# Editing a minibinder against TsaE

Our target is TsaE from Acidaminobacter, a protein involved in making the tRNA modification threonylcarbamoyladenosine. The site combines an exposed strand, its neighboring loops and a helical patch rich in acidic residues. Facing it is a 70-residue minibinder with two helices.

The target sequence: MNLIINSVEAMQRFGHFLAGWLESGAVVALTGDLGAGKTTLSQSIAAGLGVKEDVTSPTFALMNVYSTTSGMEVYHFDVYRILDPSEMEDIGFDDFVYGKGVSLIEWAGMIEPMVPETALWIEIGYGFEAEERYLRLSSPSIETRAKIKVLIEAFKEEVACS

The starting binder: RIFGLSKEEFLELRKESQRFFQREAARLERLYEESGGSPEILEELEANLRDWRRFSIAMIRIYRLFVRQQ

Folding the sequences together gives this model.
Amino acid sequence: MNLIINSVEAMQRFGHFLAGWLESGAVVALTGDLGAGKTTLSQSIAAGLGVKEDVTSPTFALMNVYSTTSGMEVYHFDVYRILDPSEMEDIGFDDFVYGKGVSLIEWAGMIEPMVPETALWIEIGYGFEAEERYLRLSSPSIETRAKIKVLIEAFKEEVACS
Amino acid sequence: RIFGLSKEEFLELRKESQRFFQREAARLERLYEESGGSPEILEELEANLRDWRRFSIAMIRIYRLFVRQQ
């Protein structure tokens, strides 16, 4: 399922909208080249979930934890600098992604076999215009794919009415 | 509590440590550029980044204990 984002502001709007669809235990896997917008989208999703503090990619720290206004936690991973997927086992990655918080994983393609099959995958690609981005939303899960379809239709309706 | 710390206290300690490593990395990057690429400063920067990563992994491993209690 594809979506066109025409500006940074539109990316932020989508991130806030998507946050409203994420339940306890949700996993969002982000891929795309450096500078494509993974961190911008992560920040917008976290803000929409109720994170009030500044959100930054944990490129060297591997993971940050944020509290939300509801008391739910957000686990923000950046796996760009891992040397081997076994490093994720060492930190107990499964405890986070199969837990009750929401996980946002930048560079998730590097650890694809470890990502829950229910995860929402978002690939961010460049479009023709400088600020244009294409989002490819997918999942190995039939249930998640069905939710993606409904989510995209709802987002397009919201944008059309504004 | 784990090691005498609440979850909230642990998260704050983790944020303080991350701010420390980040400031040190930024300082060493500036010195590296000003020195014209000093190998000694580069070694210090690399050591800081390795320590940051090692400390972060240890803190994540401890934090998962709070997550398991949920």

Every structure and binding effect you will meet here is computed, and none is measured.

The binder's first helix lies along target M63, N64 and V65. Its second runs from target F60, across I91 and F96, toward D95 and E73. We compare each variant with the baseline, meaning the best design so far.

## R14K, Q18E, I60V and Q70F

For R14K, Q18E, I60V and Q70F, the predicted effect on binding is unfavorable. Binder positions 14 and 18 lose their hydrogen bonds to target N64, and position 70 loses its bond to target E73. The smaller valine also gives up target L62. Any of these losses could matter, and we keep the starting design.

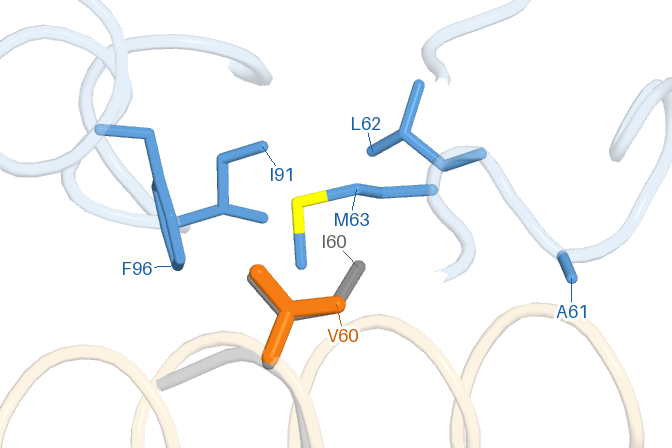
I60V near target L62, M63, I91 and F96, with the old side chain gray, the new one orange and the target blue. These views use one predicted model apiece and draw its polar contacts as dashes; the text follows the consensus of the predictions, so the two can differ.

## Q18N and W52F

The thing to know about Q18N with W52F is that it leaves the predicted interaction about where it was. Asparagine still hydrogen-bonds to target N64, while phenylalanine rests against target F60 and adds A61. Similar chemistry seems to do a similar job, so the baseline stands.

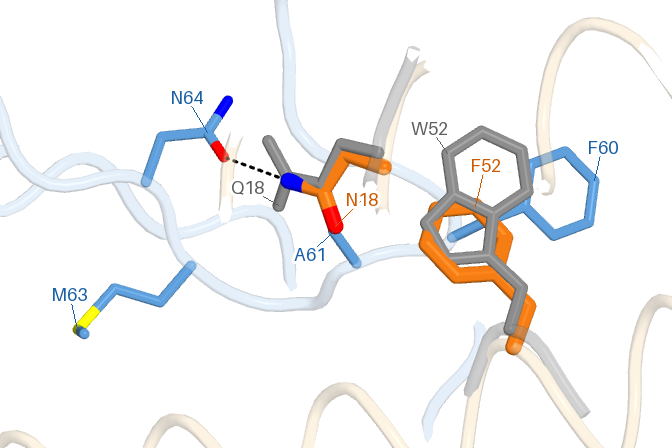
W52F and Q18N beside target F60, A61, M63 and N64.

## I60Y and R64Y

With I60Y and R64Y, predicted affinity is far lower than the baseline's. Binder I60 normally nestles among target L62, M63, I91 and F96, and binder R64 pairs with target D95. Now the binder cannot be placed reliably, so crowding by the tyrosines is only a guess. We discard both.

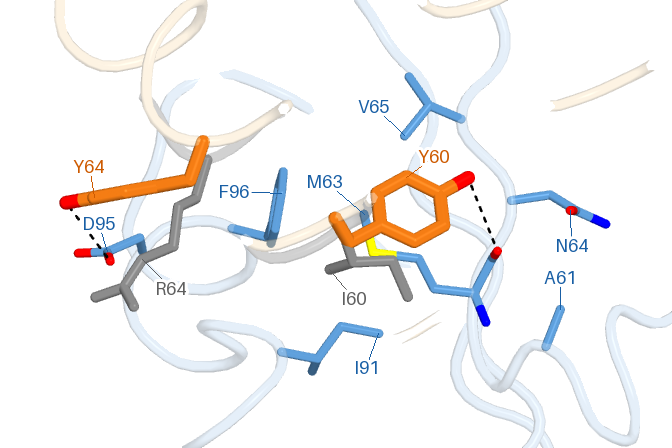
I60Y and R64Y with target M63, I91, D95 and F96.

## R14Q, K15R, R27E and N48F

Honestly, the R14Q, K15R, R27E and N48F variant looks like a wash in the prediction. Binder R15 preserves the salt bridge to target E53. Position 14 trades its hydrogen bonds for one to the backbone of target V65, and binder Q18 lets go of target N64. Positions 27 and 48 stay off the interface. Nothing carries forward.

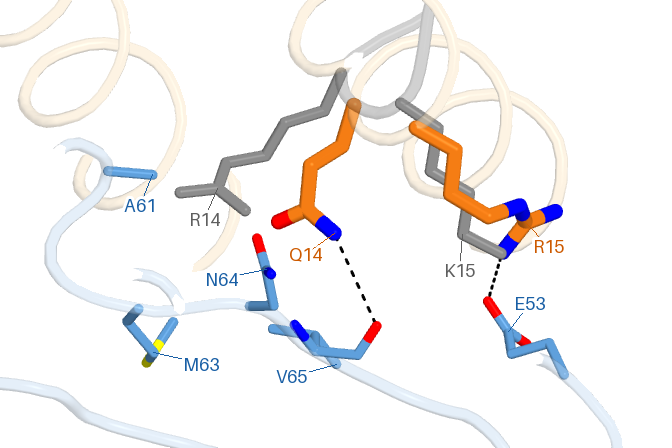
R14Q and K15R near target E53, M63, N64 and V65.

## M59H

Now we make M59H, and the modelled hold on the target is tighter. This position on the second helix has no lasting contact with the target as either methionine or histidine, so the contacts do not explain the gain. M59H joins the baseline.

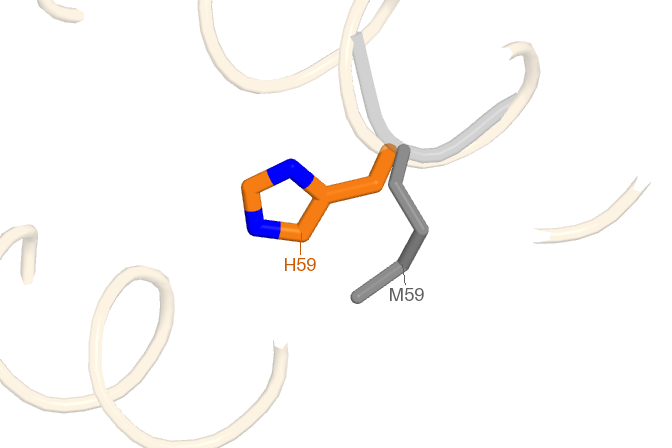
M59H, with no target residue close enough to be drawn.

## R14L, I60M, R68H and Q70W

The binder bearing R14L, I60M, R68H and Q70W is predicted to stick less well than the baseline. Positions 14 and 70 lose their target hydrogen bonds, and histidine replaces the salt bridge to target D95 with a hydrogen bond. Methionine shifts from target L62 toward V65. The lost polar contacts may contribute, and we drop the set.

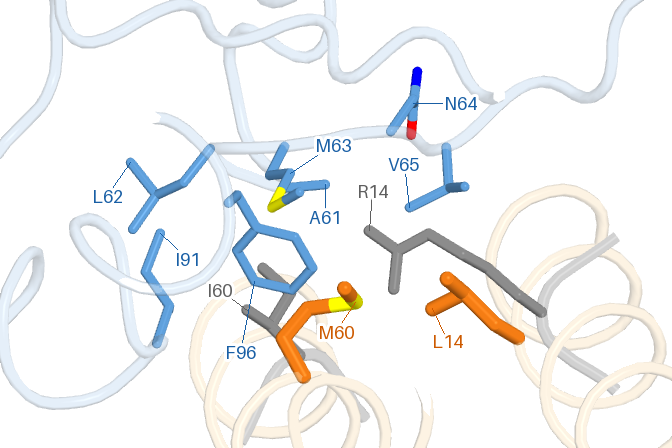
I60M and R14L beside target L62, M63, V65, I91 and F96.

## K7R and W52Y

For K7R with W52Y, the computed effect on binding is favorable. Arginine maintains the salt bridge to target E73, and tyrosine keeps target A61 while leaving F60. Meanwhile, binder R53 gains a hydrogen bond to the backbone of target F60, and binder Y63 settles against target E73. We cannot divide the credit, and both edits carry forward.

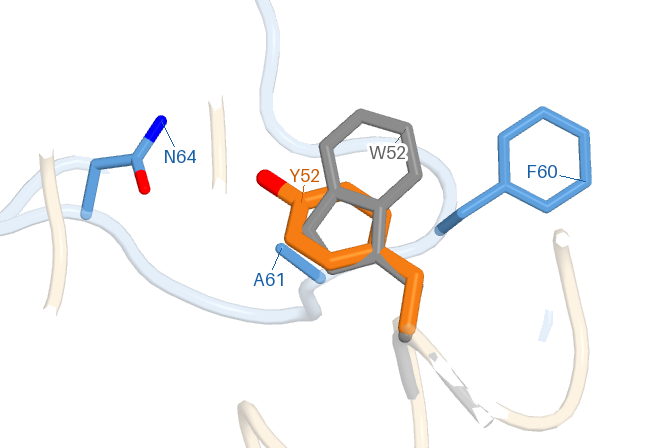
W52Y near target F60, A61 and N64.

## R14F

What to know about R14F is that it leaves predicted binding essentially alone. The hydrogen bond to the backbone of target M63 disappears, and the ring only grazes that residue. But binder K15 and Q18 gain bonds to target V65 and N64, respectively, which may compensate. The baseline keeps R14.

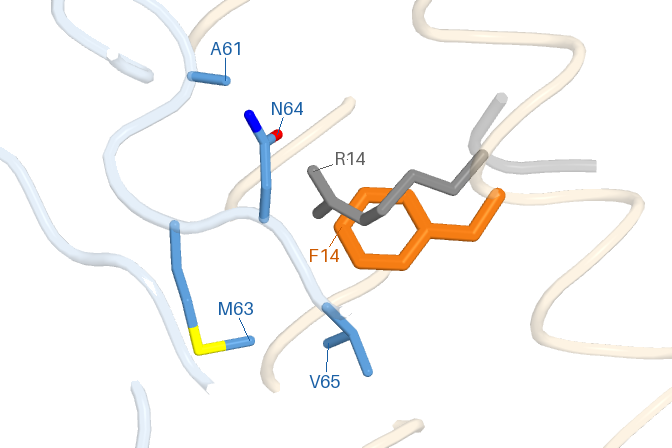
R14F beside target A61, M63, N64 and V65.

## R53F, I60V, Y63L and V67A

Seemingly, R53F, I60V, Y63L and V67A give lower predicted affinity. Phenylalanine finds target L62, R81 and I82 but sacrifices the salt bridge to E87. Valine retains the hydrophobic contacts at binder position 60. Leucine cannot hydrogen-bond to target E73, and alanine falls short of target Y75. The new packing apparently fails to cover these losses, so we keep the baseline.

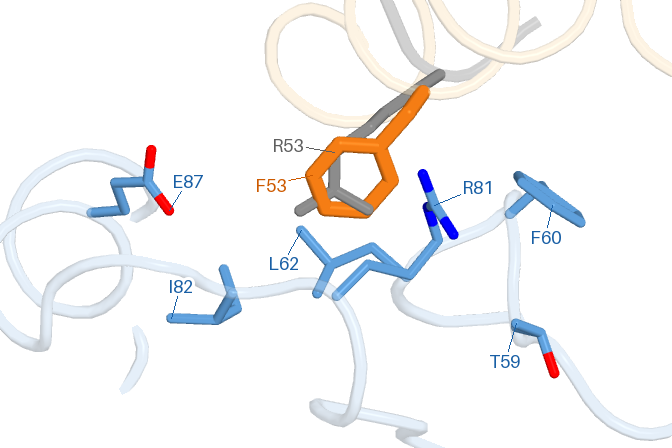
R53F among target F60, L62, R81, I82 and E87.

## F10S, L49H, Y52W and R64A

Frankly, F10S, L49H, Y52W and R64A together look like a predicted improvement. Position 10 is off the interface, and positions 49 and 52 keep their contacts with target F60 and A61, respectively. Alanine surrenders a salt bridge to target D95, yet still touches D95 and F96. The contacts offer no clear reason for the gain, though that bridge appears dispensable. All four edits enter the baseline.

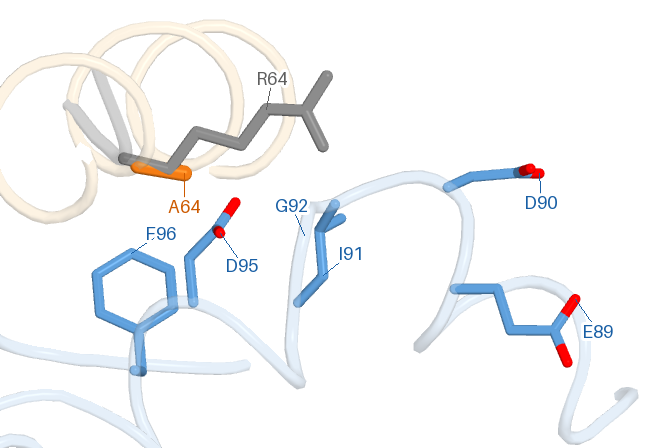
R64A beside target G92, D95 and F96.

## R14F, Q18N, L31A and F55V

Next come R14F, Q18N, L31A and F55V, and the computed hold is tighter. This time binder F14 lies against target M63, while N18 turns a glancing contact into a hydrogen bond with target N64. Binder K15 also bonds to the backbone of target V65. Positions 31 and 55 stay clear of the target. R14F alone was neutral earlier, so the combination or the changed background may matter. This is our new baseline.

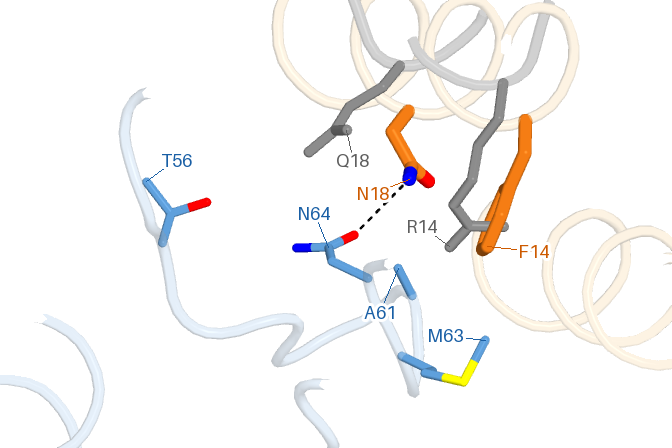
R14F and Q18N near target T56, A61, M63 and N64.

## F14L, K15E, I57M and Q70E

The binder carrying F14L, K15E, I57M and Q70E is expected to stick about as well as the baseline. Leucine loses target M63, and methionine trades target L62 for E87. The glutamates sit near like charges, target E53 and E73, and the salt bridge from position 15 is gone. The contacts do not explain why this costs so little. We adopt none of it.

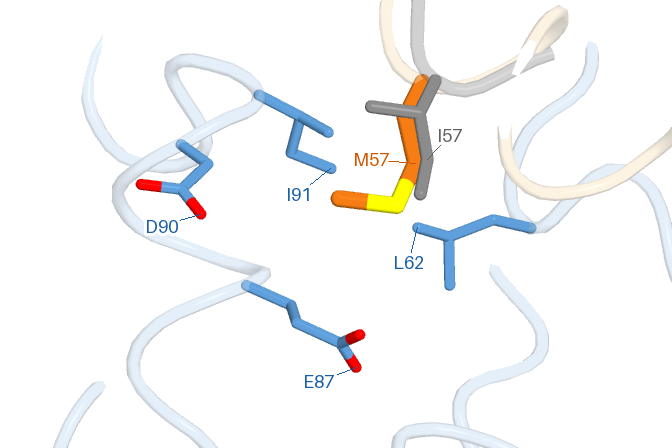
I57M with target L62, E87, D90 and I91.

## I57L, I60L, R61K and A64R

For I57L, I60L, R61K and A64R, the modelled effect on binding is unfavorable. Binder L57 keeps the same neighbors, but L60 loses target F96, and K61 loses target I91 and the backbone bond to D90. Restoring the salt bridge from position 64 to target D95 does not rescue the set, perhaps because the central packing suffers. The baseline stays.

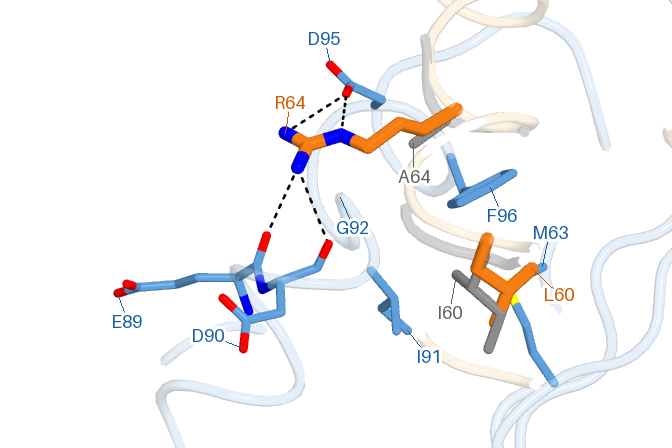
A64R and I60L near target M63, I91, D95 and F96.

## H49V, R53I, A64Y and R68K

The thing about H49V, R53I, A64Y and R68K is that they greatly weaken the predicted interaction. Valine still meets target F60, and lysine still pairs with target D95. Isoleucine, however, loses target E87 and the backbone bond to R81. Tyrosine adds contacts around target G92 and D95, but its bulk may unsettle the helix's fit. We set these aside.

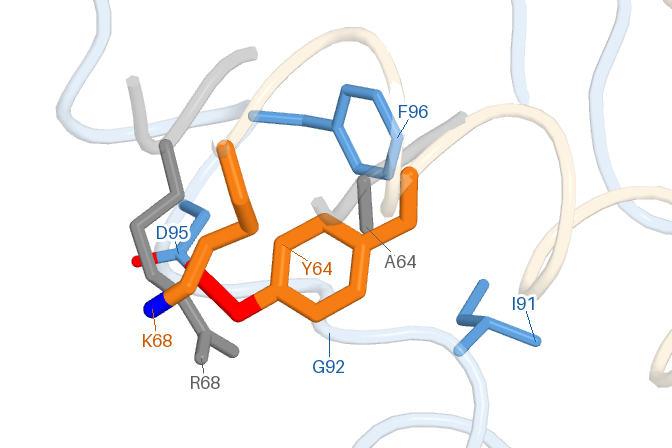
A64Y and R68K beside target I91, G92, D95 and F96.

## L11A and I60L

With L11A and I60L, computed affinity is lower than the baseline's. Alanine no longer reaches target V65, and binder F14, K15 and N18 also lose contacts along that strand. Leucine again misses target F96, suggesting that isoleucine's branching suits this spot. Either edit could be responsible, and neither is kept.

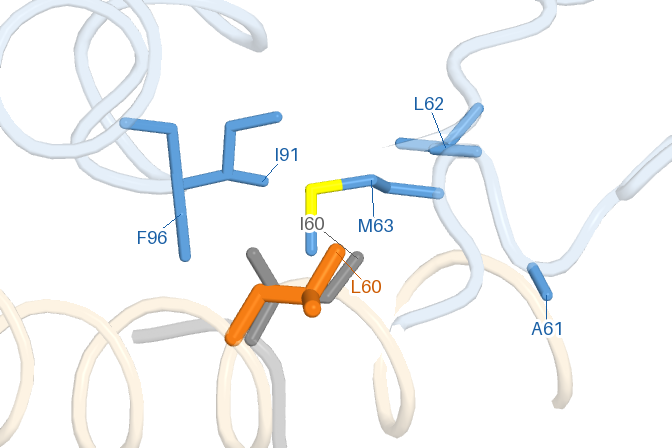
I60L among target L62, M63, I91 and F96.

## H49M, I57Y, A64W and R68A

Honestly, H49M, I57Y, A64W and R68A look like a step backward in the model. Methionine keeps target F60, tyrosine adds a hydrogen bond to target E87, and tryptophan spreads over target I91, G92, D95 and F96. But position 68 loses its salt bridge to target D95. That loss or the added bulk may outweigh the new contacts, and the baseline holds.

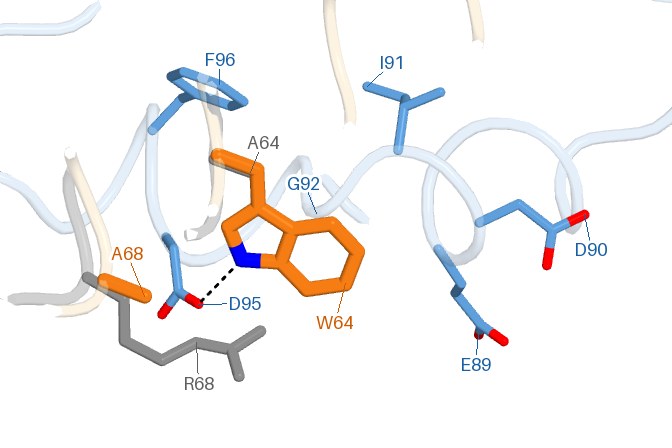
A64W and R68A near target I91, G92, D95 and F96.

## R7V, S56T, A64L and R68Y

Now we take R7V, S56T, A64L and R68Y, and the predicted hold is much looser. Threonine keeps target A61, while leucine retains target F96 but leaves D95. The salt bridges from positions 7 and 68 to target E73 and D95 both vanish, although tyrosine hydrogen-bonds to D95. Leaving those acids without charged partners is a plausible cost. We keep the baseline.

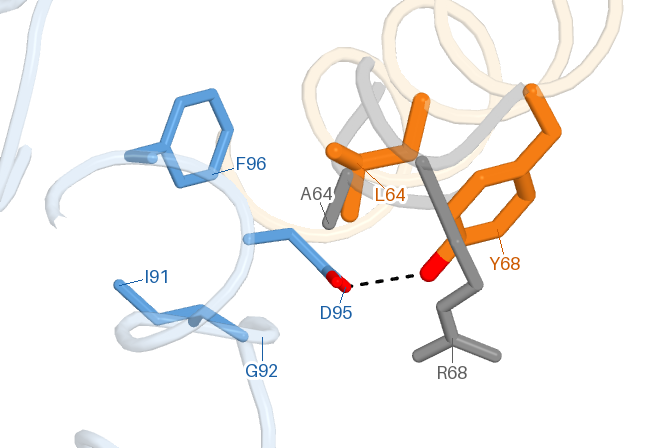
A64L and R68Y beside target I91, G92, D95 and F96.

## R53Q, I60K, A64S and Q70R

The binder with R53Q, I60K, A64S and Q70R is predicted to stick far worse than the baseline. No dependable binding arrangement emerges, so we cannot read the new contacts. Glutamine removes the charge facing target E87, and lysine introduces one where isoleucine met target M63, I91 and F96. Both are reasonable suspects, and the set is dropped.

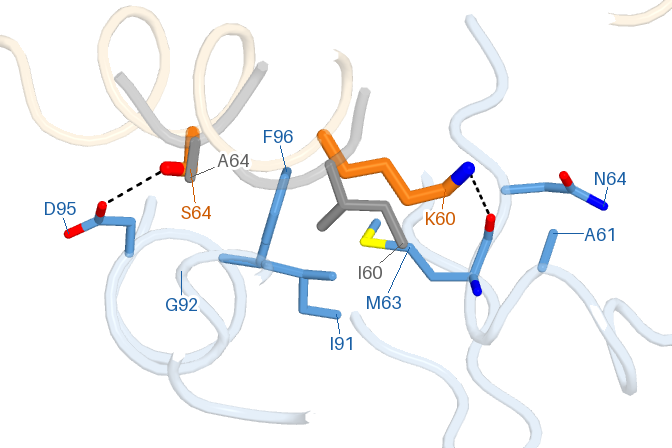
I60K and A64S with target M63, I91, D95 and F96.

## R7K, F20Y, S38D and Q70E

For R7K, F20Y, S38D and Q70E, the predicted effect on binding is roughly nil. Lysine preserves the salt bridge to target E73, and positions 20 and 38 stay away from the target. Binder E70, previously a glutamine brushing target Y75 and K100, approaches the like charge of E73 without evident cost. The baseline is unchanged.

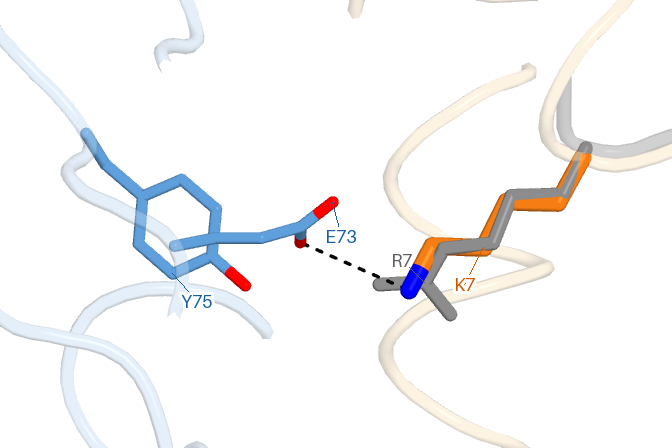
R7K near target E73 and Y75.

## The overall best design

Our best design is the baseline formed by adding R14F, Q18N, L31A and F55V. It also carries K7R, F10S, L49H, M59H and R64A, with position 52 back at tryptophan. Its interface is modelled with confidence, and its predicted binding is far better than the starting binder's.

Its sequence: RIFGLSREESLELFKESNRFFQREAARLERAYEESGGSPEILEELEANHRDWRRVSIAHIRIYALFVRQQ

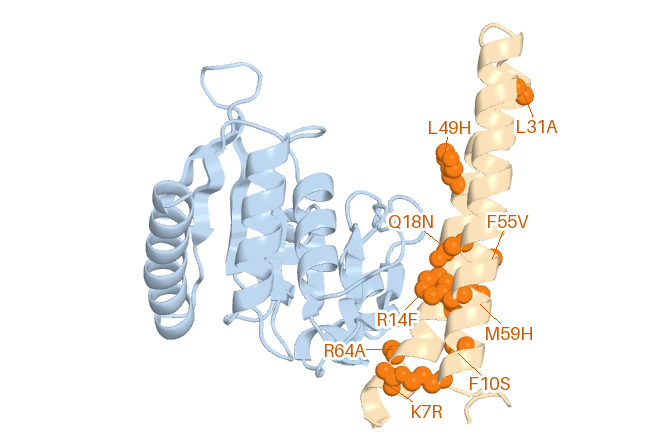
The whole final complex, with the target pale blue, the binder pale orange and side chains that differ from the start as orange spheres.

## What this target wants

Most edits come in groups, so take these preferences as inferences. The predictions favor a hydrophobic center, with binder I60 against target M63, I91 and F96, flanked by binder I57 and V67. Every variant that replaces I60 fares worse. At binder position 64 they favor alanine, and variants with a large hydrophobic or aromatic residue there all lose ground.

Around that center, they favor positive charges facing the target's acids: arginine or lysine at binder position 7 for E73, R53 for E87 and R68 for D95. Binder R61 supplies a hydrogen bond to the backbone of target D90, and binder Y63 supplies one to target E73.

Along the target's strand, the favored design places L11 on V65, F14 on M63 and N18 at N64, with an aromatic residue at position 52 beside target F60 and A61. Binder positions 14, 15 and 70 appear more forgiving. What the predictions discourage is putting bulk or charge into the hydrophobic center, or trading the salt bridges at positions 7, 53 and 68 for uncharged side chains.